User: How can a minibinder grip a surface where greasy side chains lie among histidines and charges of both signs? The target is a fungal adenosine 5'-monophosphoramidase.

Target sequence: MKVFESDKTYAFLDINPLSYGHALVIPKYHGAKLTDVPDEHLEELLPVASRIAKATGSENFNILQNNGRIAHQVVDHVHVHMIPKPNEEEGLGVGWPQQQGNKEKLTKLQEEIKSKI

Starting binder, 84 residues: MSRAERLAREIVERAYEREGIFPPQLALVHLHLATDLPTEELVEILRRAINERRGPGREYEFSEEDREGAAEFAREAREYLASQ

Predicted starting complex, target first:
């Protein structure tokens, strides 16, 4: 069910969708996780997902990309889900089990991240 | 067990036992990229893995479009990367 193709990117409809219009956008470059794929092969993924969401008339939708088994990645090739949320019952269900922050740890983490990116 | 069979079982295990979204077309694409086997062989390997979980009367079948699309994608992806 192909809906888009470029030199770097391919997109198709999921035949076992979470909701009508659920699409996958994938790079042609093979990598299991986002961190395994060069930026140049990732740059079209969100723009293409946005165009598909617009084409499906989706007012509300989720973008989901999973990296690793415990993060629910099933296939070890980077893929971006666009999942329409037409109502509260259909589409992606989410949980938000927030943790309490620690200011000192967060400041240390902030400094560490800024020094490495 | 072949590399394709191991990958197929891992994909299916993650999908059915670990509450993952199961995109059969993407699974077939991955098998094409990882193993370079003919489409019909990969389809059969993946079908068997899926259907071990579904049982008789609920067997999964790949459409012609999905099989051709996965093979086409894998071929084009390889050609693109070889040209870099």
């Amino acid at each position: 069910m192909k809906v888009f193709e470029s030199d770097k990117t391919y997109a198709f409809l999921d035949i076992n969708p979470l909701s009508y219009g659920h699409a996958l956008v994938i790079p042609k470059y093979h990598g299991a996780k986002l961190t395994d794929v060069p930026d140049e092969h990732l740059e079209e993924l969100l723009p293409v997902a946005s165009r598909i969401a617009k084409a499906t008339g989706s007012e509300n939708f989720n973008i989901l990309q999973n990296n690793g088994r415990i993060a629910h990645q099933v296939v070890d090739h980077v893929h971006v889900h666009m999942i329409p949320k037409p109502n509260e019952e259909e589409g992606l269900g989410v949980g938000w089990p927030q943790q309490q922050g620690n200011k000192e740890k967060l400041t240390k983490l902030q400094e560490e991240i800024k020094s490495k990116i | 067990m072949s590399r394709a069979e191991r990958l197929a079982r891992e994909i299916v295990e993650r999908a059915y036992e670990r509450e993952g979204i199961f995109p059969p077309q993407l699974a077939l694409v991955h098998l094409h990229l990882a193993t370079d086997l003919p489409t019909e062989e990969l389809v059969e390997i993946l079908r068997r893995a899926i259907n071990e979980r579904r049982g008789p009367g609920r067997e999964y079948e790949f459409s012609e479009e999905d099989r051709e699309g996965a093979a086409e994608f894998a071929r084009e992806a390889r050609e693109y990367l070889a040209s870099q």

Advisor: It has to cover nonpolar patches while leaving polar groups a partner or access to water. Every structure and outcome here is computed, and none is measured. Each variant is compared with the working design, the best one so far.

User: Binder Ala34, in helix 2, has no steady target contact. Is predicted binding increased, decreased or unchanged by A34V?

Advisor: Increased, and A34V enters the working design. Val34 rests against target His30, binder Leu33 shifts from that residue to target His77, and binder Leu26 gains target Phe12. The larger side chain probably fills spare room.

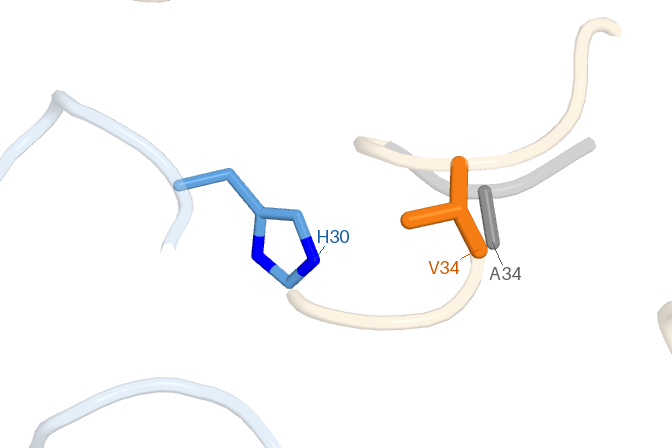
A34V beside target His30, with the old side chain gray, the new one orange and the target blue. The close-ups each come from a single predicted structure, whose polar contacts are dashed; some don't hold up in repeat predictions, and the text doesn't count them.

User: Binder Glu13, in helix 1, forms a salt bridge with target Arg69. Does E13R make a better or a worse predicted binder?

Advisor: Neither; it stays comparable, and Glu13 is retained. Arg13 puts a positive charge near target Arg69. Since the reversal is tolerated, the bridge probably contributes little.

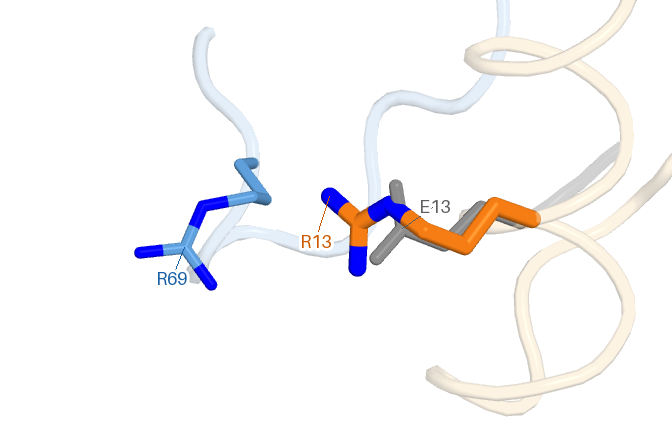
E13R beside target Arg69.

User: Binder Glu76, in helix 4, lies near the like charge of target Glu5. Does E76F bring stronger predicted binding than the working design has?

Advisor: No, modelled binding weakens, so Glu76 stays. The variant cannot be placed reliably on the target. Removing the repulsion is evidently not enough, perhaps because a nonpolar ring suits these charged surroundings poorly.

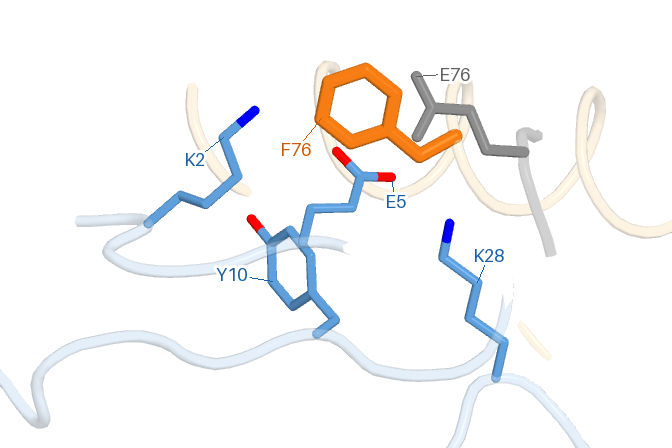
E76F with target Lys2, Glu5, Tyr10 and Lys28.

User: In binder helix 2, Gln25 touches target Phe12 and Ile15 and hydrogen-bonds to the Leu13 backbone. Binder Leu26 meets target Phe12, Ile26, Val75 and His79, and binder Leu33 meets target His77. Is complex formation favoured or disfavoured by Q25R, L26Q and L33F together?

Advisor: Strongly disfavoured in the prediction, and none is kept. No dependable arrangement emerges. Lost nonpolar packing is a plausible cause, but this variant cannot divide the blame.

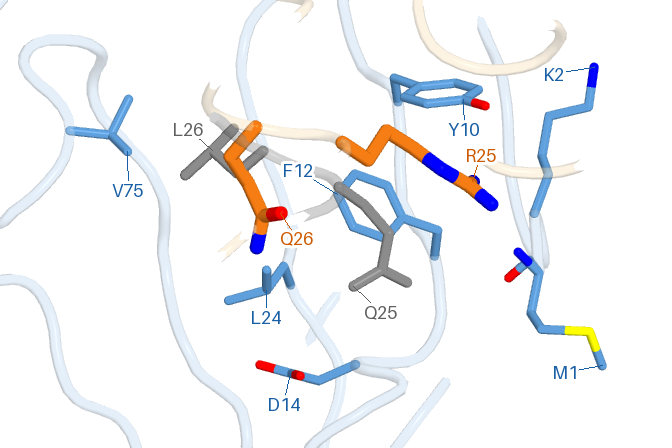
L26Q and Q25R with target residues including Phe12, Asp14, Leu24 and Val75.

User: The binder's own His30, in helix 2, lies against target Val75 and Asp76. Classify the predicted effect of H30Q on binding.

Advisor: Decreased, so the change is dropped. The pose is too uncertain to assign contacts. Glutamine can hydrogen-bond as histidine does, but it may miss the flat packing surface of a ring.

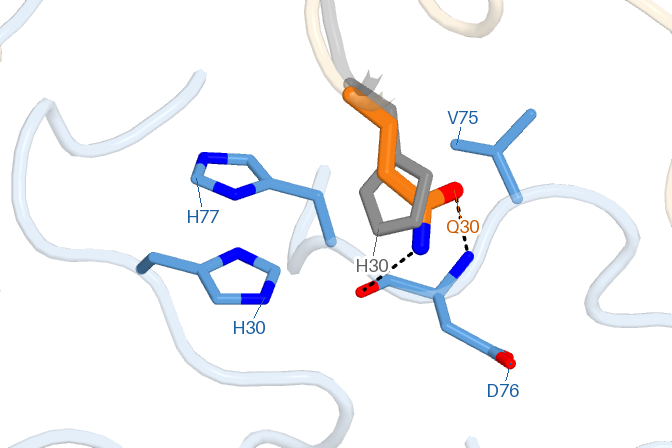
H30Q with target His30, Val75, Asp76 and His77.

User: Binder Leu26 sits among target Phe12, Ile26, Val75 and His79. Does L26Q alone make a better or a worse binder?

Advisor: A worse one, by prediction, and Leu26 stays. There is no trustworthy pose to inspect, but burying an amide among mostly greasy groups probably costs hydration without repaying it.

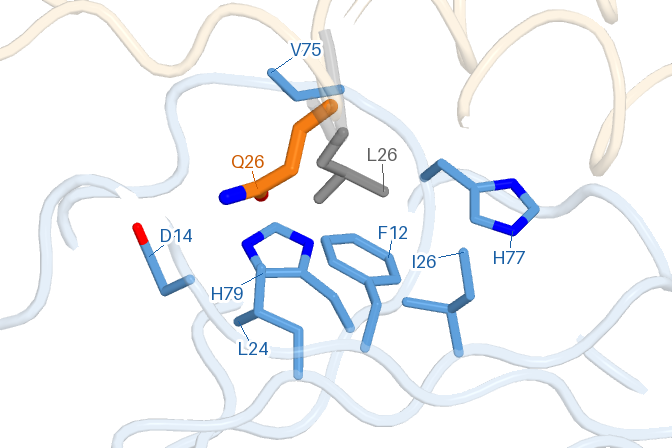
L26Q with target residues including Phe12, Ile26, Val75 and His79.

User: Binder Pro23, in the loop before helix 2, contacts target Leu24 and Val75. Does P23F bring stronger predicted binding?

Advisor: No, computed binding weakens, and the working design stands. The binder's placement is unreliable; the bulky ring may not fit here.

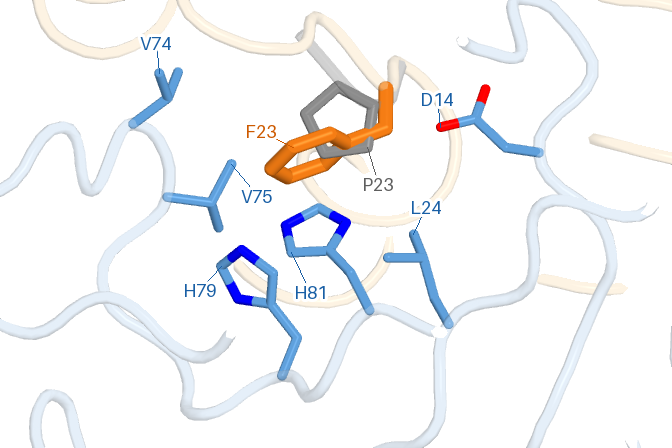
P23F with target residues including Asp14, Leu24 and Val75.

User: Binder His30 still touches target Val75 and Asp76. Is complex formation favoured or disfavoured by H30Y?

Advisor: Favoured in the prediction, so H30Y is carried forward. Tyr30 keeps both contacts and also reaches target His30. Taken with the glutamine result, this suggests that the spot rewards a ring, and that a longer one covers more of it.

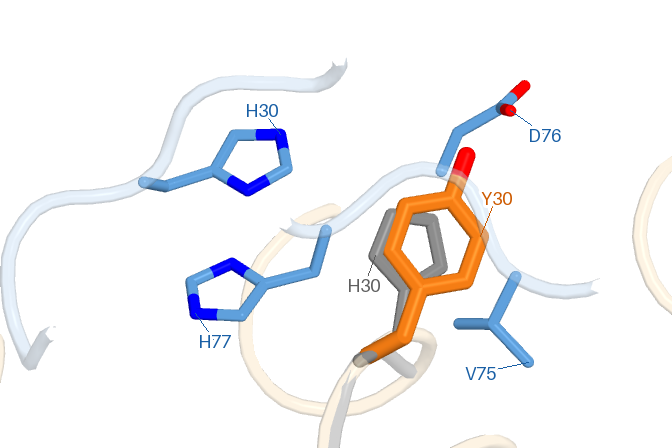
H30Y with target His30, Val75, Asp76 and His77.

User: Binder Tyr30 now spans target His30, Val75 and Asp76. Is predicted binding increased, decreased or unchanged by Y30R?

Advisor: Greatly decreased, so Tyr30 stays. Arg30 keeps those neighbours and even adds a salt bridge to target Asp76 and a hydrogen bond to its backbone, so its own contacts do not explain the drop. Among other shifts, binder Leu26 loses target Phe12. Aromatic shape may matter more here than charge pairing.

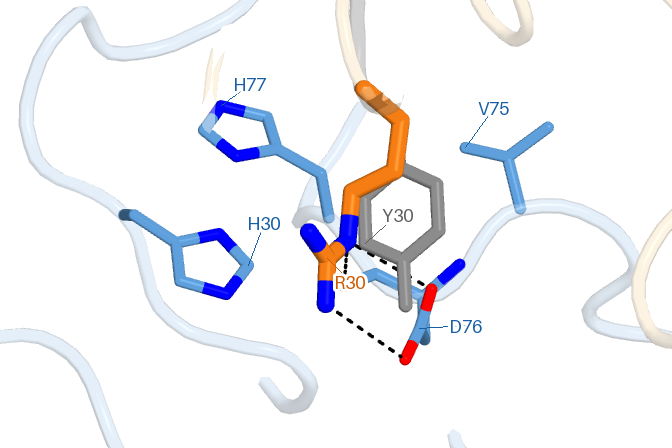
Y30R with target His30, Val75, Asp76 and His77.

User: In the working design, binder Pro23 leans on target Leu24. Does P23S make a better or a worse binder?

Advisor: A better predicted binder, and P23S is kept. Ser23 only grazes target Phe12, Asp14 and Leu24, while binder Ala15 loses target Val74, so contacts do not account for the gain. A small, less constrained residue may let the loop settle, which would also fit the phenylalanine result.

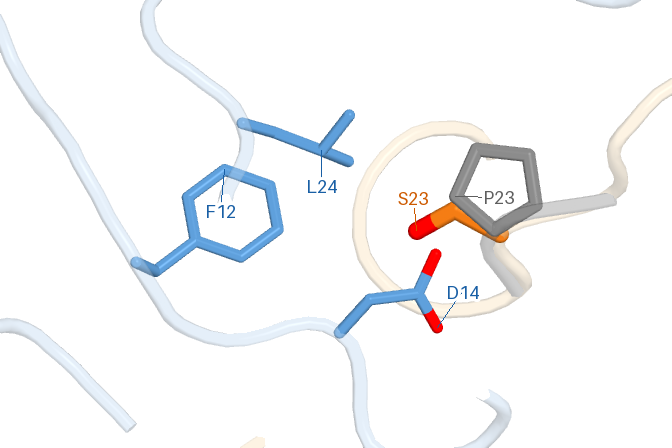
P23S with target Phe12, Asp14 and Leu24.

User: Binder Glu79, in helix 4, makes no lasting contact with the target. Does E79A bring stronger predicted binding?

Advisor: No; modelled binding about matches the working design, which keeps Glu79. Alanine makes no steady contact either, probably explaining the indifference.

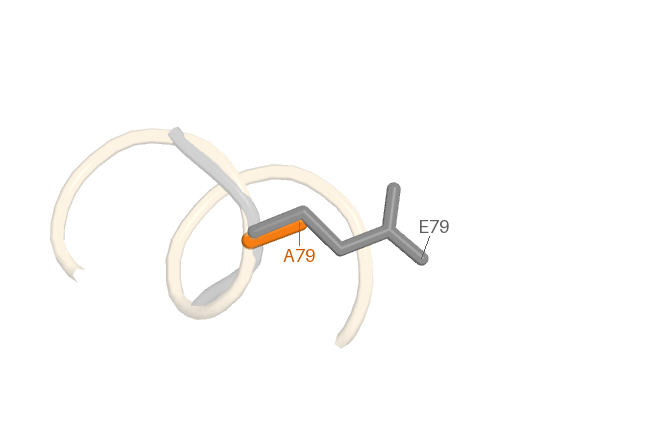
E79A, with no target residue near enough to draw.

User: Binder Arg14, in helix 1, lies against target Arg69 and Val74, hydrogen-bonds to the Gln73 backbone and forms a salt bridge with Asp76. Is complex formation favoured or disfavoured by R14Y?

Advisor: Strongly disfavoured, as computed, so Arg14 remains. Tyr14 keeps the packing and bonds to the target Arg69 backbone, but the Gln73 and Asp76 links vanish. Binder Arg18 also loses target Arg69 and His72. Arginine's reach and charge probably hold this polar network together.

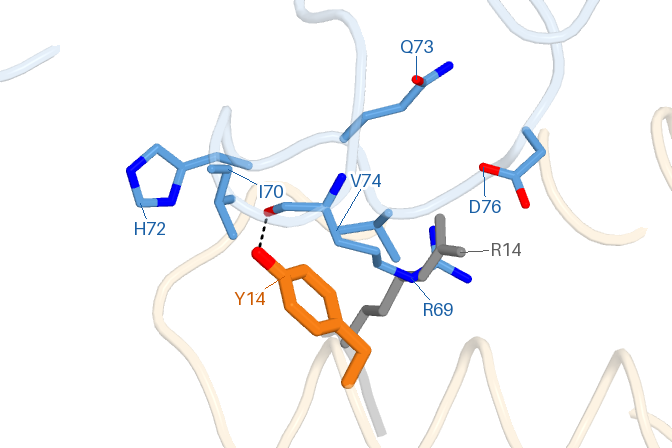
R14Y with target residues including Arg69, Gln73, Val74 and Asp76.

User: In the binder loop, Glu19 brushes target His72, and Phe22 brushes target Asp14 and Val74. Binder Ala27, in helix 2, just reaches target Val75. Classify the combined effect of E19Y, F22V and A27T on predicted binding.

Advisor: Greatly decreased, and all are discarded. Tyr19 bonds to the target His72 backbone and meets Val74, the Val22 backbone bonds to target Asn16, and Thr27 still only skims Val75. However, binder Arg14 loses its bond to target Gln73, and binder Arg18 loses target Arg69. Disturbing that network may outweigh the gains, though no single change can be blamed.

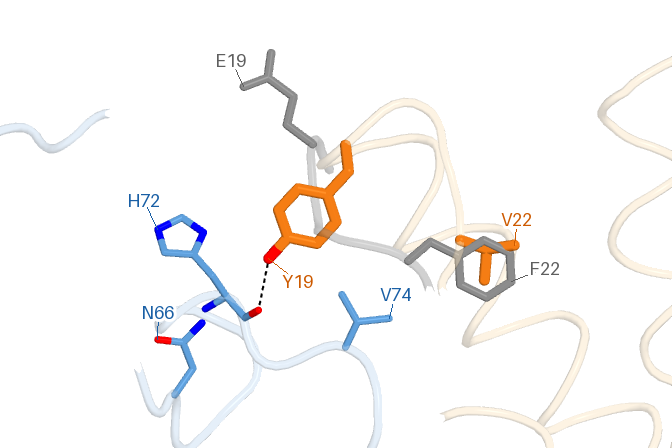
E19Y and F22V, with the old binder laid onto the new pose, near target Asn66, His72 and Val74.

User: Binder Leu26 now contacts target Phe12, Leu24, Ile26, Val75 and His79. Does L26V make a better or a worse binder?

Advisor: A worse predicted binder, so Leu26 is retained. Val26 holds target Leu24, Val75 and His79 but loses Phe12 and Ile26. Alongside L26Q, this suggests that the position needs both nonpolar character and leucine's length.

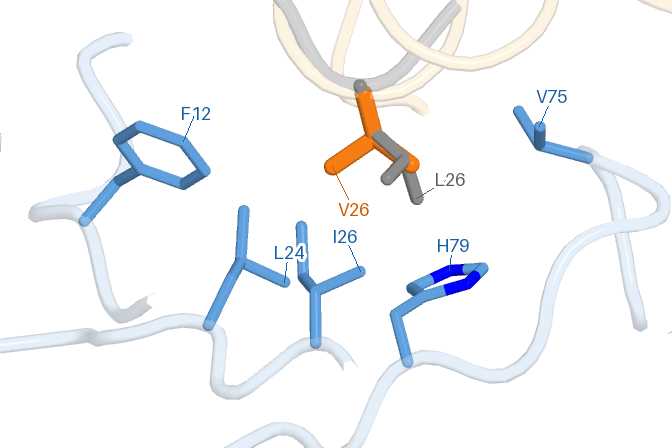
L26V with target Phe12, Leu24, Ile26, Val75 and His79.

User: Binder Thr39, in helix 3, has no steady target contact. In binder helix 4, Glu76 sits near target Glu5, and Leu81 touches target Tyr29. Do T39S, E76R and L81Q together bring stronger predicted binding?

Advisor: Yes, stronger binding is expected, and all three join the working design. Ser39 still has no steady contact. Arg76 forms a salt bridge with target Glu5, though it nears the like charge of Lys2. Gln81 keeps target Tyr29 and bonds to the target His30 backbone. Binder Tyr80 gains target Lys28, Tyr29 and a hydrogen bond to His41, while binder Gln25 and Tyr60 release target Ile15. Arginine may help by supplying the charge partner that phenylalanine cannot, but no change is isolated here.

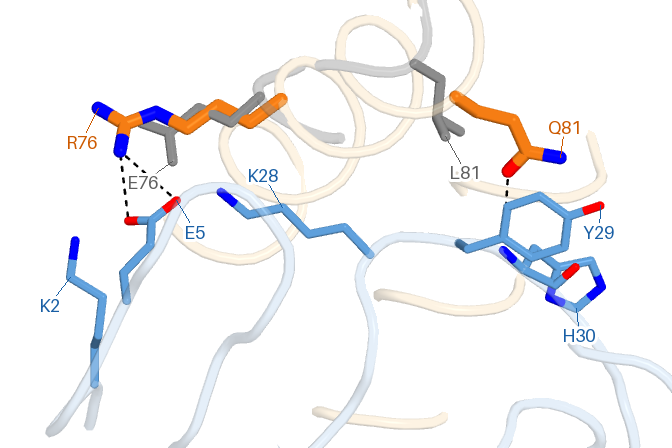
E76R and L81Q with target Lys2, Glu5, Lys28, Tyr29 and His30.

User: Binder Tyr80, in helix 4, touches target Asp7, Lys8, Lys28, Tyr29 and His41, hydrogen-bonding to that histidine. Is complex formation favoured or disfavoured by Y80Q?

Advisor: Disfavoured in the prediction, so Tyr80 stays. Gln80 contacts only target Asp7, bonding to its backbone. Binder Gln81 loses target Tyr29 and His30, and binder Gln84 loses target His41. The broad ring probably seats this whole end of the helix.

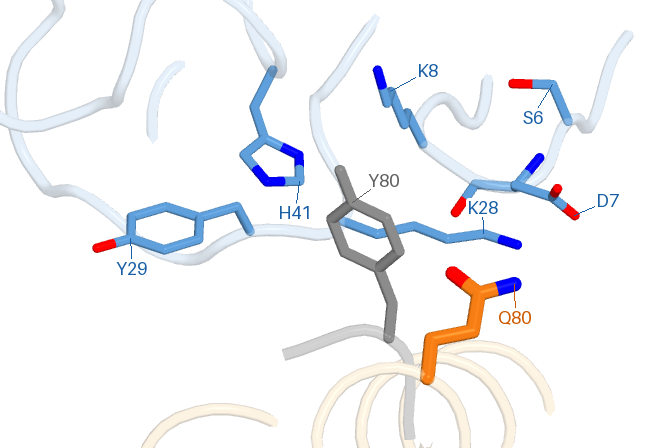
Y80Q with target residues including Asp7, Lys8, Lys28, Tyr29 and His41.

User: Which design is best overall?

Advisor: The one carrying P23S, H30Y, A34V, T39S, E76R and L81Q. It is predicted to bind far better than the start, with a confidently modelled interface.

Final sequence: MSRAERLAREIVERAYEREGIFSPQLALVYLHLVTDLPSEELVEILRRAINERRGPGREYEFSEEDREGAAEFARRAREYQASQ

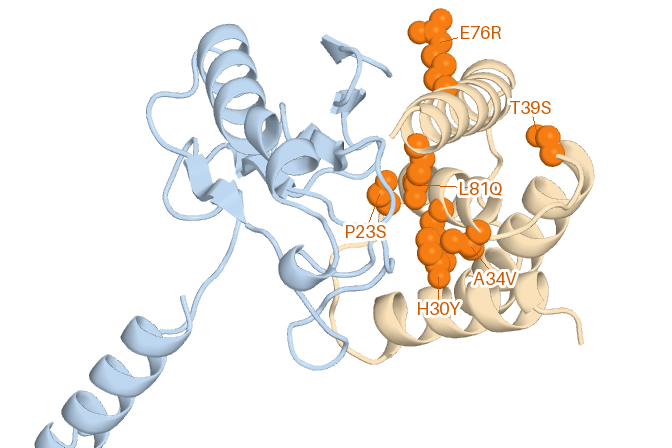
The whole final complex, with the target pale blue, the binder pale orange and the side chains that differ from the start as orange spheres.

User: What does this target want from a binder?

Advisor: The predictions favour close packing from binder helix 2: leucine at 26 in the patch around target Phe12, Ile26 and Val75, tyrosine at 30 across target His30, Val75 and Asp76, and valine at 34 against target His30. In the preceding loop, they prefer a small serine at 23.

On either side, they favour binder Arg14 linking target Gln73 and Asp76, and binder Tyr80 reaching from target Asp7 to His41. Binder Arg76 and Gln81 add polar partners, though their support comes only as a group with Ser39. Binder positions 13 and 79 tolerate the changes tried.

The predictions argue against a polar or shorter residue at binder position 26, phenylalanine at 23 or 76, and giving up the rings at 30 and 80 or the arginine at 14. A new salt bridge or hydrogen bond is not enough to justify a change that unsettles these positions.